# Computational notebook: a 64-residue minibinder against a CheW-like domain-containing protein

Target, a CheW-like domain-containing protein from bacterium MnTg04: MSETGQELYSLLIPLAEMRLLVPRACVAEVVGFSVPEGNGSDRAWYLGNTRWDGRLVPTVSFEGCCGDQVPEAGRRSRVVIFHATGSALPGRFFGIVSQGFPQLVRVNPGVLRKEPDEKKNANLPILCQLRMVNEYPLVPDLEKLEAMIVDAGGS

Starting minibinder, the first incumbent: QKEYRRIYELIEKKLNEDPDIDELKEIIESFENFAKQHGIDLSDDPFFIKAVYLFLKKWIKELN

Structure prediction before any mutation:
């Protein structure tokens, strides 16, 4: 049992000053960064569209979605293409800009700990922060993020 | 083809009924076994992906 045995295959996605942890199954592909095209919004975190697989994929800054400054893209920047997990996003995919290539990790439920929620904010697209040996990744609320994208005019 | 469609309809229902972590584990394992036997690629299957994501969400809720 690869996905649900003692370990869950996951990706650690490097952002500017944090890492995200998501199930590998949620990610369709990691591609090199290209400047998202034209159809941004009034929201700084909604960057526009990335062309991928014949689609226009709404692309965001997760840091910006959390109220932080949108990082400048660099040579190591990528777009991590996610499958939409709910039914809210008509195009069925969205992208998050990362600041490097995700790392494949296997997470064991017996050794993971949740960090205390000192600054819990229900409006942010965050489920929790985990403690893993030398890492404190955030687990994003992908359903909330998808709803934010739809509200910003993404499709 | 008809059998696959009914299996996916049942799984969609179960996923919408707020399954617990053990039910999600069973759903994921059934997907993996079914795909292995029939040579199906799960990497783009929306119900498999949702099941794995929901499994992580339930797993996190059981952490301290």
């Amino acid at each position: 049992m690869s996905e649900t045995g003692q370990e869950l295959y996951s990706l650690l996605i490097p952002l500017a000053e944090m890492r995200l942890l998501v199930p590998r199954a949620c990610v369709a592909e990691v591609v090199g960064f290209s400047v998202p095209e034209g159809n941004g919004s009034d929201r700084a975190w909604y960057l526009g569209n990335t062309r991928w697989d014949g689609r226009l994929v709404p692309t965001v800054s997760f840091e910006g979605c959390c109220g932080d400054q949108v990082p400048e893209a660099g040579r190591r920047s990528r777009v991590v293409i996610f499958h939409a997990t709910g039914s809210a996003l008509p195009g069925r995919f969205f992208g998050i800009v990362s600041q490097g290539f995700p790392q494949l990790v296997r997470v064991n439920p017996g050794v993971l700990r949740k960090e205390p929620d000192e600054k819990k904010n229900a409006n942010l697209p965050i489920l929790c922060q985990l403690r893993m040996v030398n890492e404190y990744p955030l687990v994003p609320d992908l359903e909330k993020l998808e709803a934010m994208i739809v509200d910003a005019g993404g499709s | 083809q008809k059998e696959y469609r009914r299996i996916y309809e049942l799984i969609e229902k179960k996923l919408n009924e707020d399954p617990d972590i053990d039910e999600l584990k069973e759903i994921i394992e059934s997907f993996e076994n079914f795909a292995k036997q029939h040579g199906i690629d799960l990497s783009d299957d929306p119900f498999f992906i949702k099941a794995v994501y929901l499994f992580l969400k339930k797993w996190i809720k059981e952490l301290n």

Structures and outcomes alike are computed, not measured: each effect comes from comparing the interfaces that a structure prediction model expects for the variant and for the incumbent.

## Trial 1: Lys50 to Arg, Tyr53 to Ile, Asn64 to Gln

Lys50 and Tyr53 lie on the binder's third helix, and Asn64 is in the loop at its end. Together the three mutations are predicted to be strongly deleterious, so the incumbent stays. Tyr53 touches the target's Cys26, Thr85, Leu142 and Glu143, and its side chain hydrogen-bonds to the backbone of Leu142. Ile53 keeps only Cys26 and Thr85. Arg50 loses a slight touch on Thr85, while Gln64 rests more firmly on the target's Lys114. A likely factor is that isoleucine has no polar group to replace the tyrosine's hydrogen bond.

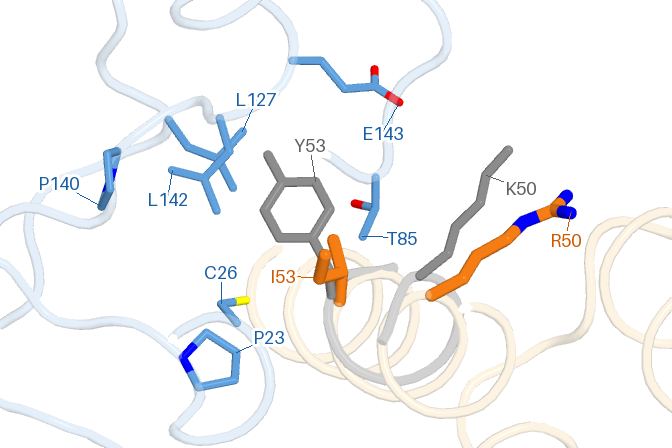
Close-up of Tyr53 to Ile and Lys50 to Arg, old side chains gray and new ones orange, with target residues including Cys26, Thr85, Leu142 and Glu143 in blue. Throughout, dashed lines are the polar contacts of just the one model drawn; the discussion ignores those that don't recur across predictions.

## Trial 2: Lys50 to Tyr, Leu63 to Phe

One mutation is on helix 3 and the other in the loop after it. The pair is predicted to be deleterious, and the incumbent is kept. Tyr50 sits more fully against the target's Thr85 than Lys50 did. Leu63 rested on the target's Lys114, whereas Phe63 only grazes Pro109, and the binder's Ile60 loses its backbone hydrogen bond to Lys114. The bulkier ring at 63 may fit poorly here, though the two changes are not separated.

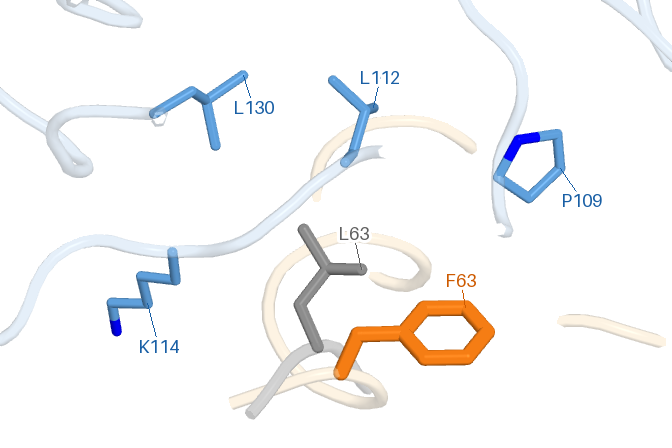
Close-up of Leu63 to Phe, with the target's Pro109, Leu112, Lys114 and Leu130.

## Trial 3: Glu32 to Met, Tyr53 to Asp

Glu32, on helix 2, lies against the target's Glu3, a residue of like charge; Tyr53 is the helix 3 aromatic seen in the first trial. Changing both is predicted to be strongly deleterious, and neither sequence change is carried forward. The model does not place either new side chain reliably, so there are no new contacts to read. One plausible reason is charge: Asp53 would bring a negative group to a site beside the target's Glu143.

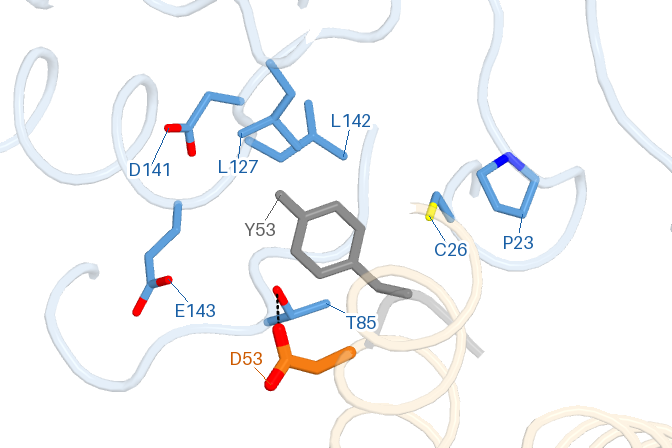
Close-up of Tyr53 to Asp, with target residues including Cys26, Thr85, Leu142 and Glu143.

## Trial 4: Lys50 to Arg, Tyr53 to Leu, Leu63 to Ile

This set again touches helix 3 and the end loop. It is predicted to be strongly deleterious, leaving the incumbent in place. Leu53 reaches the target's Pro23 and Cys26 but gives up Thr85, Leu142, Glu143 and the hydrogen bond. Arg50 finds no lasting partner, and Ile63 stays on Lys114 much as Leu63 did. Elsewhere, Asp44 gains a hydrogen bond to the target's His83 while Ser43 loses its own. As with isoleucine, the nonpolar Leu53 cannot restore the tyrosine's polar contact, which may be part of the cost.

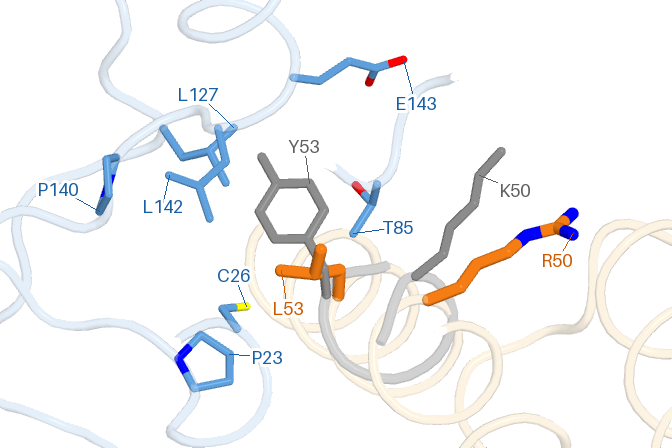
Close-up of Tyr53 to Leu and Lys50 to Arg, with target residues including Pro23, Cys26, Leu142 and Glu143.

## Trial 5: Tyr53 to Phe, Ile60 to Arg, Lys61 to Tyr

All three positions are on helix 3. The combination is predicted to be strongly deleterious, and the incumbent survives unchanged. In it, Ile60 lies against the target's Cys128 and Val139 and makes a backbone hydrogen bond to Lys114, while Lys61 only brushes Lys114. The variant's side chains are not confidently positioned. Arg60 would put a positive charge near Lys114 and among nonpolar neighbors, a probable but unisolated problem.

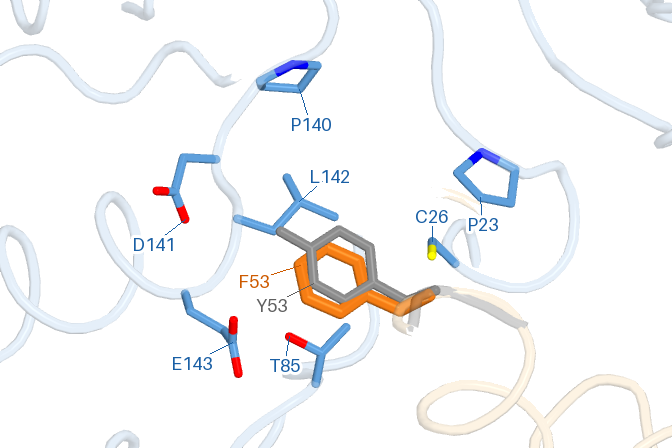
Close-up of Tyr53 to Phe, the variant laid onto the earlier design's pose, with target residues including Cys26, Thr85, Leu142 and Glu143.

## Trial 6: Ile49 to Pro, Val52 to Ala, Tyr53 to Lys

These neighbors on helix 3 face the target's Pro23, Ala25, Cys26 and His83, with Tyr53 reaching on to Leu142 and Glu143. Replacing all three is predicted to be strongly deleterious, so none is adopted. The model gives no trustworthy placement for the new residues. Proline is a poor fit for the middle of a helix, which could account for some of the damage, but the three effects cannot be told apart.

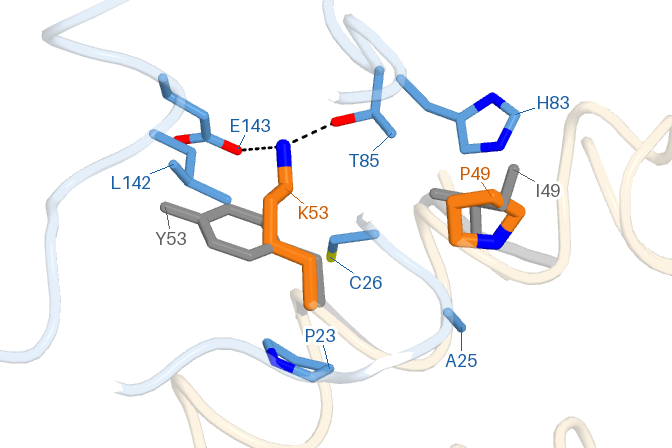
Close-up of Tyr53 to Lys and Ile49 to Pro, with target residues including Ala25, Cys26, His83 and Glu143.

## Trial 7: Phe55 to Leu, Ile60 to Val

Both mutations are on helix 3. They are predicted to be beneficial, and the variant, with Leu55 and Val60, becomes the incumbent. Phe55 had no lasting contact with the target; Leu55 just grazes Glu3. Val60 keeps the backbone hydrogen bond to the target's Lys114 and the contact with Cys128, trading Val139 for Leu130. The binder's Leu56 gains Val22, and Trp59 loses Leu112. These shifts are small, and the contacts do not clearly explain the gain.

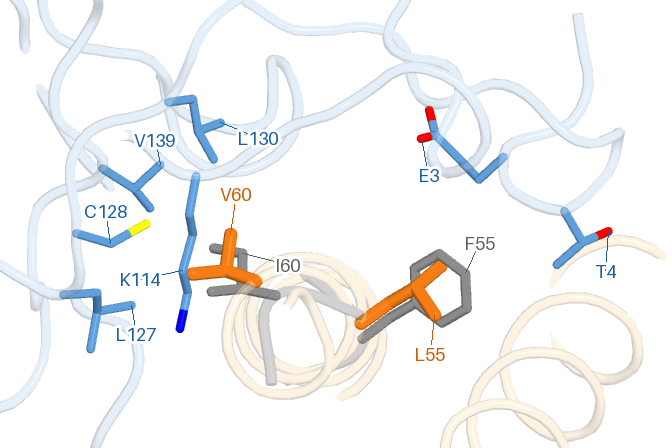
Close-up of Ile60 to Val and Phe55 to Leu, with target residues including Glu3, Lys114, Cys128 and Leu130.

## Trial 8: Glu32 to Asp, Val52 to Thr, Lys57 to Gln

One mutation is on helix 2 and two are on helix 3. The set is predicted to be neutral, and the incumbent is retained. Asp32 loses hydrogen bonds to the target's Ser2 and to the backbone of Glu3. Thr52 holds Pro23 and Ala25 and adds Leu8. Gln57 still lies on Leu127 but gives up a salt bridge with Glu143. Being uncharged, glutamine cannot form that bridge, yet the modelled interface seems to absorb the loss, perhaps through small gains elsewhere.

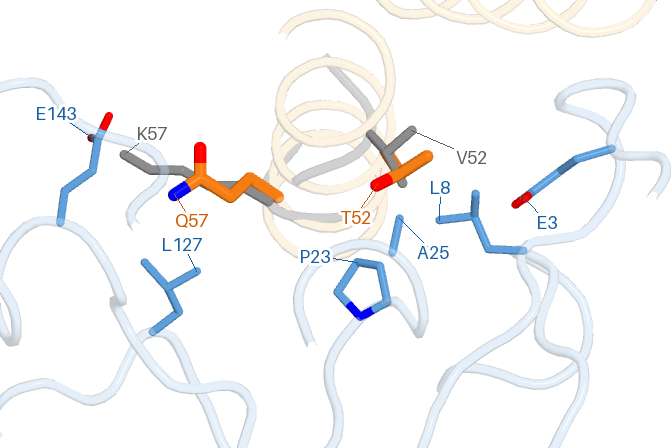
Close-up of Val52 to Thr and Lys57 to Gln, with target residues including Leu8, Pro23, Leu127 and Glu143.

## Trial 9: Phe48 to Tyr, Tyr53 to Trp, Lys61 to Leu

All three changes are on helix 3. They are predicted to be beneficial together, and Tyr48, Trp53 and Leu61 join the incumbent. Tyr48 touches the target's Ala25 lightly, where Phe48 touched Glu3. Trp53 gives up the hydrogen bond to Leu142 and the contact with Glu143, but keeps Cys26, Thr85 and Leu142 and adds Pro23 and Val139. Leu61 now rests on Leu127, and Leu63 gains a backbone hydrogen bond to Lys114. Matching a nonpolar Leu61 to the nonpolar Leu127 may help, though no single mutation can claim the gain.

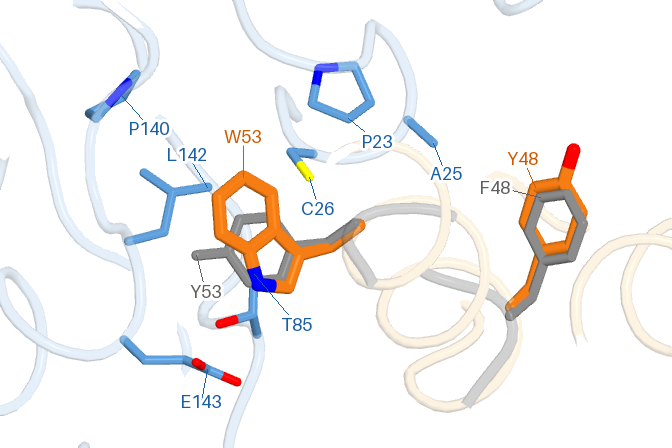
Close-up of Tyr53 to Trp and Phe48 to Tyr, with target residues including Pro23, Ala25, Cys26 and Leu142.

## Trial 10: Glu12 to Gln, Lys25 to Leu, Lys50 to Arg

These mutations fall on helices 1, 2 and 3 in turn. Their sum is predicted to be neutral, and the incumbent is unchanged. Position 12 meets nothing on the target before or after, and Leu25 merely skims Gly5. In the current incumbent, Lys50 hydrogen-bonds to the backbone of the target's Thr85 and forms a salt bridge with Glu143; Arg50 does both as well. The shared positive charge probably makes the swap easy.

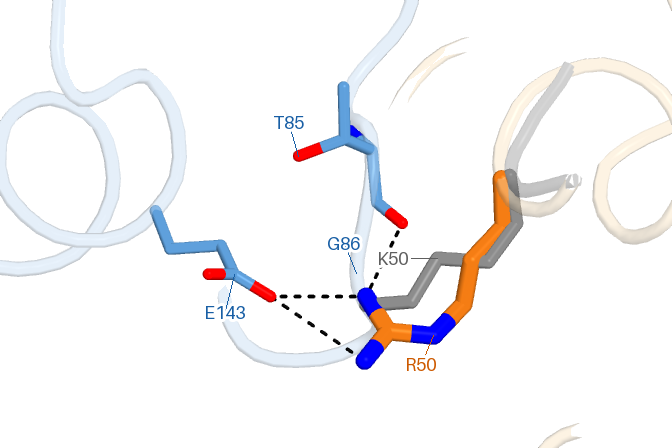
Close-up of Lys50 to Arg, with the target's Thr85, Gly86 and Glu143.

## Trial 11: Lys50 to Ser, Val52 to Ala

Two helix 3 side chains are shortened. The result is predicted to be deleterious, and the incumbent holds. Ser50 has no steady contact, so both the hydrogen bond to Thr85 and the salt bridge with the target's Glu143 vanish. Ala52 only skims Leu8, Pro23 and Ala25, which Val52 covered properly. Trp53 picks up a hydrogen bond to Glu143, evidently without making good the loss. Smaller side chains leaving less contact is the likely theme, with the shares unknown.

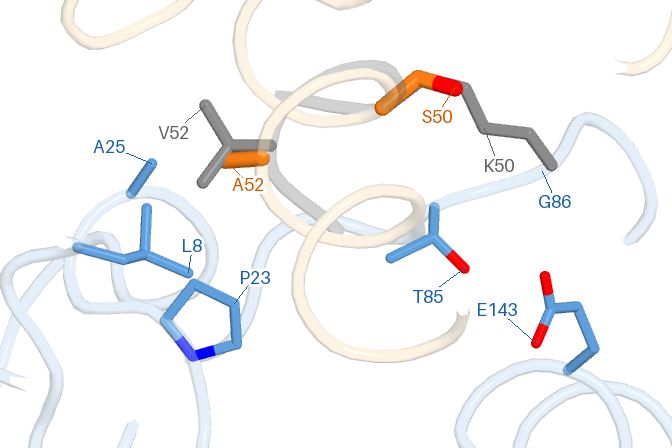
Close-up of Val52 to Ala and Lys50 to Ser, with target residues including Leu8, Pro23, Thr85 and Glu143.

## Trial 12: Glu29 to Lys, Val52 to Ile, Trp53 to Tyr

Position 29 is on helix 2, the others on helix 3. The trio is predicted to be neutral, and Trp53 remains in the incumbent. Lys29, like Glu29, hardly meets the target's Met1. Ile52 preserves every contact of Val52. Tyr53 drops Pro23 and Val139 but regains Glu143 and the hydrogen bond to the backbone of Leu142. Tyrosine's polar contact may offset tryptophan's larger surface.

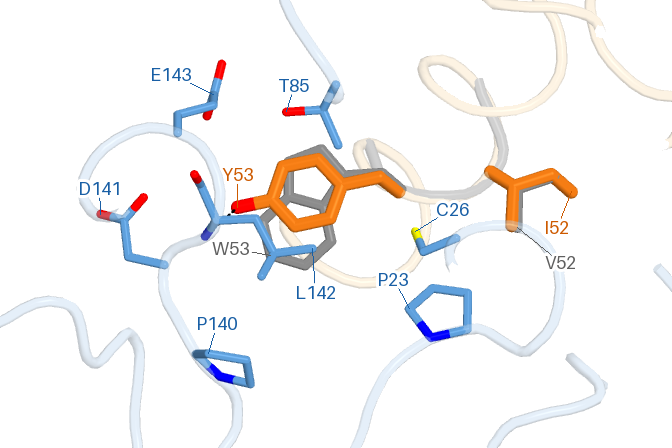
Close-up of Trp53 to Tyr and Val52 to Ile, with target residues including Pro23, Cys26, Leu142 and Glu143.

## Trial 13: Leu56 to Ile, Lys57 to Glu, Asn64 to Tyr

Two mutations are on helix 3 and one in the end loop. They are predicted to be strongly deleterious, and the incumbent stands. Ile56 keeps the target's Leu8 and Pro23 but loses Val22. Glu57 still lies on Leu127, yet its salt bridge with Glu143 has become a meeting of like charges. Tyr64 finds no stable contact. Since the uncharged Gln57 came through in a neutral set, reversing the charge looks worse than removing it.

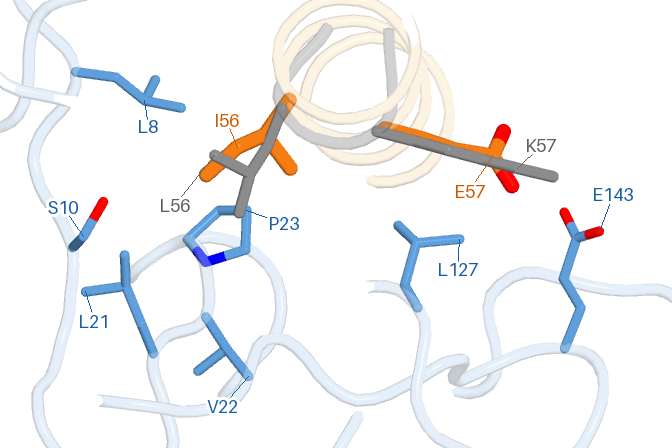
Close-up of Leu56 to Ile and Lys57 to Glu, with target residues including Leu8, Val22, Leu127 and Glu143.

## Trial 14: Asp22 to Glu, Lys36 to Glu

Both residues are on helix 2, and neither touches the target before or after mutation. The pair is predicted to be neutral, and the incumbent carries on. The one listed change is indirect: Leu63 loses its backbone hydrogen bond to the target's Lys114. Distance from the interface is the simplest explanation for the small effect, even with the charge at 36 reversed.

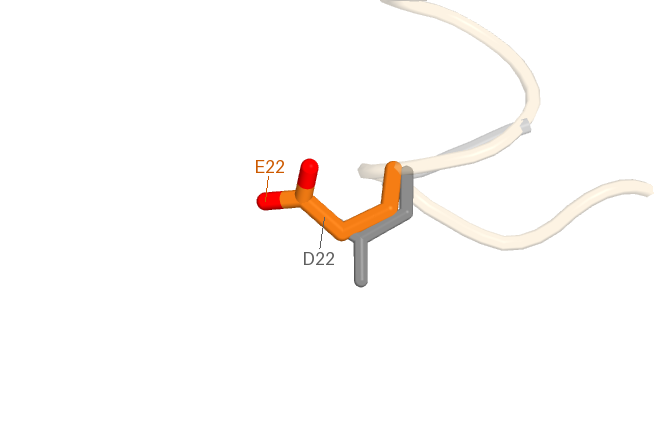
Close-up of Asp22 to Glu, with no target residue close enough to be drawn.

## Trial 15: Ile11 to Val, Val52 to Lys

Ile11 is on helix 1, away from the target, and Val52 is in the helix 3 contact surface. Changing them is predicted to be neutral, so the incumbent is not replaced. Lys52 stays against the target's Leu8 and Ala25 but leaves Pro23. Val60 and Leu63 both lose backbone hydrogen bonds to Lys114, while Trp59 gains Leu112 and Leu63 gains Arg113. Lysine's long carbon chain may let it keep nonpolar contact despite its charge.

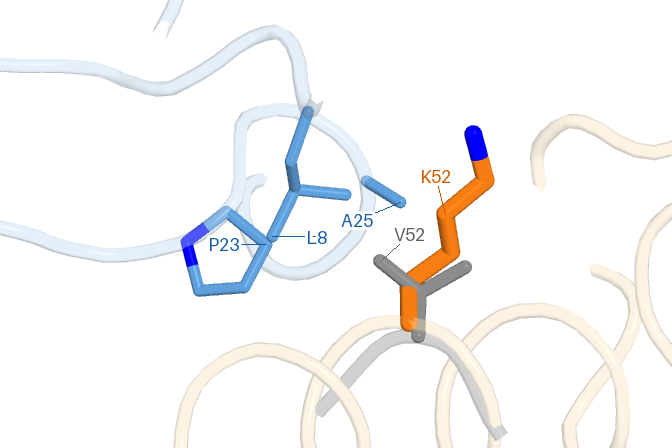
Close-up of Val52 to Lys, with the target's Leu8, Pro23 and Ala25.

## Trial 16: Lys50 to Gln, Leu56 to Trp, Lys57 to Leu

All three mutations are on helix 3. The set is predicted to be deleterious, and the incumbent is kept. Trp56 extends contact to the target's Leu21 and Val139 and hydrogen-bonds to Ser10. Against that, Gln50 barely reaches Thr85, Leu57 retains only Leu127, and Val52 lets go of Leu8 and Pro23. Losing both lysines leaves Glu143 without either positive partner, which may outweigh the added aromatic contact.

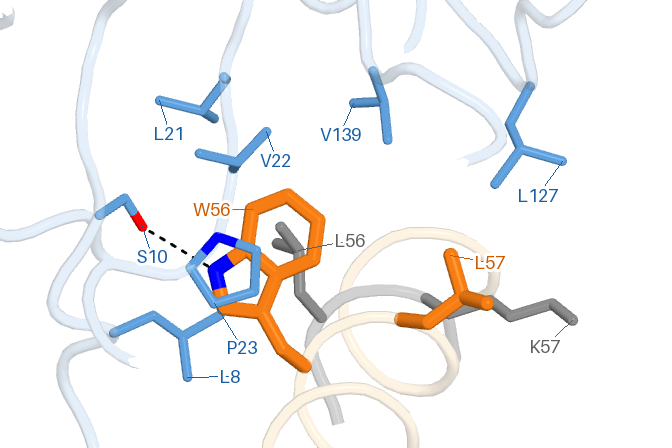
Close-up of Leu56 to Trp and Lys57 to Leu, with target residues including Ser10, Leu21, Leu127 and Val139.

## Trial 17: Leu54 to Asn, Lys57 to Met

Again the changes are on helix 3. They are predicted to be deleterious, and the incumbent persists. Leu54 makes only a faint contact with the target's Glu143, and Asn54 makes none. Met57 remains on Leu127 without the salt bridge to Glu143. Val60 also releases Leu130, and Leu63 loses its backbone hydrogen bond to Lys114. Because Gln57 lost the same bridge in a neutral set, that loss alone does not explain the result.

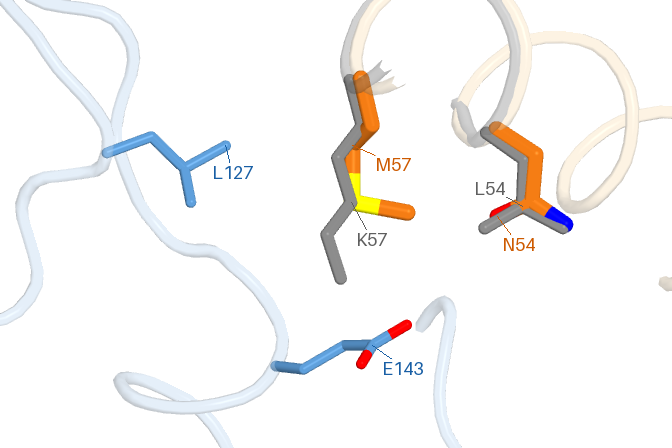
Close-up of Lys57 to Met and Leu54 to Asn, with the target's Leu127 and Glu143.

## Trial 18: Ile49 to Thr, Trp59 to Ile

Both sites are on helix 3 and in contact with the target. The double mutation is predicted to be neutral, and the incumbent keeps its place. Thr49 holds Cys26 and His83 and hydrogen-bonds to the backbone of Ala25. Trp59 touches Gln6, Glu7, Leu8, Val107, Asn108 and Pro109, of which Ile59 retains only Pro109. So large a loss of contact would be expected to cost more; the contacts do not explain why it doesn't.

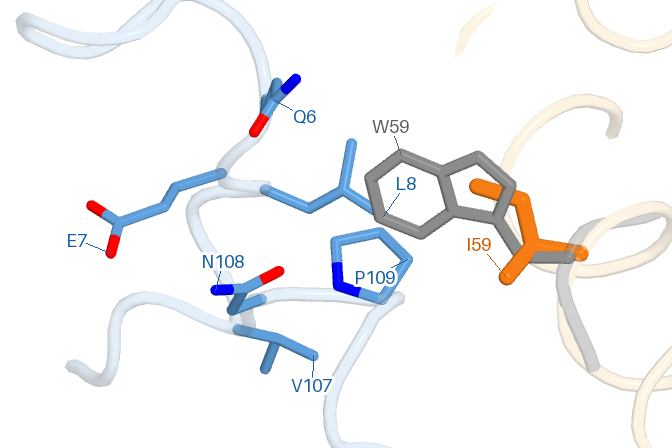
Close-up of Trp59 to Ile, with target residues including Gln6, Leu8, Val107 and Pro109.

## Trial 19: Val60 to Glu, Leu61 to Ile

These are adjacent residues near the end of helix 3. Mutating both is predicted to be strongly deleterious, and the incumbent remains. Glu60 forms a salt bridge with the target's Lys114 but loses the backbone hydrogen bond to it and the contact with Leu130. Ile61 no longer holds Leu127. A charged side chain among Leu127, Cys128 and Leu130 is a likely burden that the new salt bridge does not repay, though Ile61 may contribute.

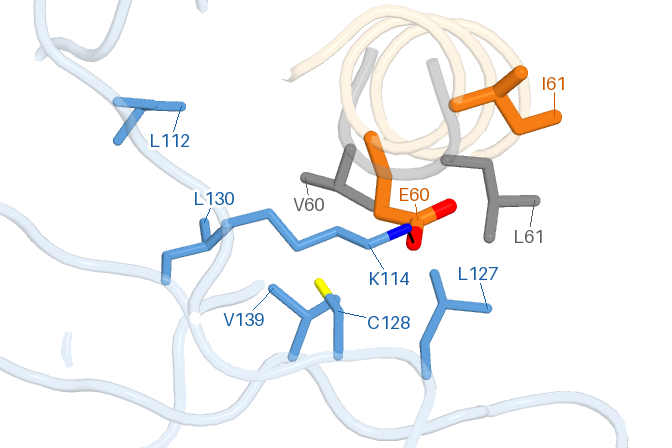
Close-up of Val60 to Glu and Leu61 to Ile, with target residues including Lys114, Leu127, Cys128 and Leu130.

## The final design

The best design is the incumbent set in trial 9. It differs from the start by Tyr48, Trp53, Leu55, Val60 and Leu61, and is predicted to be strongly improved over it.

Final minibinder: QKEYRRIYELIEKKLNEDPDIDELKEIIESFENFAKQHGIDLSDDPFYIKAVWLLLKKWVLELN

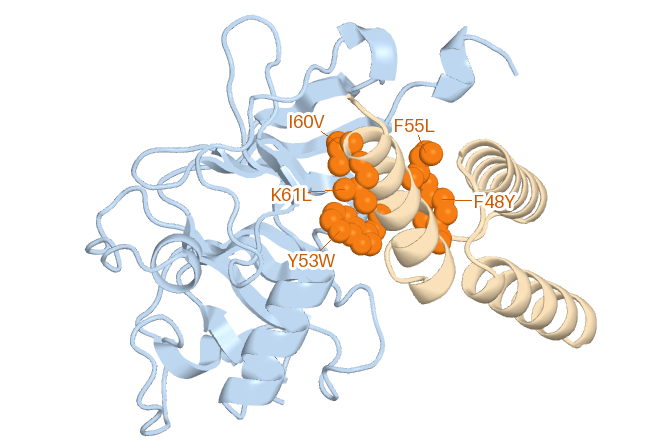
The whole final complex, target pale blue and binder pale orange, with the side chains that differ from the start as orange spheres.

## What this target wants from a binder

The predictions favor a third helix that is mostly nonpolar, with positive charge near the target's Glu143. Most mutations were tested in groups, so these lessons are tentative.

Position 53 favors a large aromatic with some polarity: Trp and Tyr both appear in good or neutral company, while Ile, Leu, Asp, Lys and Phe appear only in strongly deleterious sets. Position 50 favors Lys or Arg, now that Trp53 is present. Position 57 favors Lys, tolerates Gln in one set, and should avoid Glu.

Along the nonpolar surface, position 60 favors Val, with Arg and Glu best avoided, and 61 favors Leu against the target's Leu127. Leu56 is the safest choice tested at its site, since Ile and Trp both came in losing sets. Position 52 is forgiving of Thr, Ile and Lys, but Ala is doubtful. Position 49 accepts Ile or Thr; proline is a risk. Trp59 makes many contacts, yet Ile is tolerated there, so contact count alone is a poor guide.

In the end loop, Leu63 is a sensible default, although its backbone hydrogen bond to Lys114 can disappear in neutral variants. Positions 11, 12, 22 and 36 do not touch the target, and the changes tried there came in neutral sets.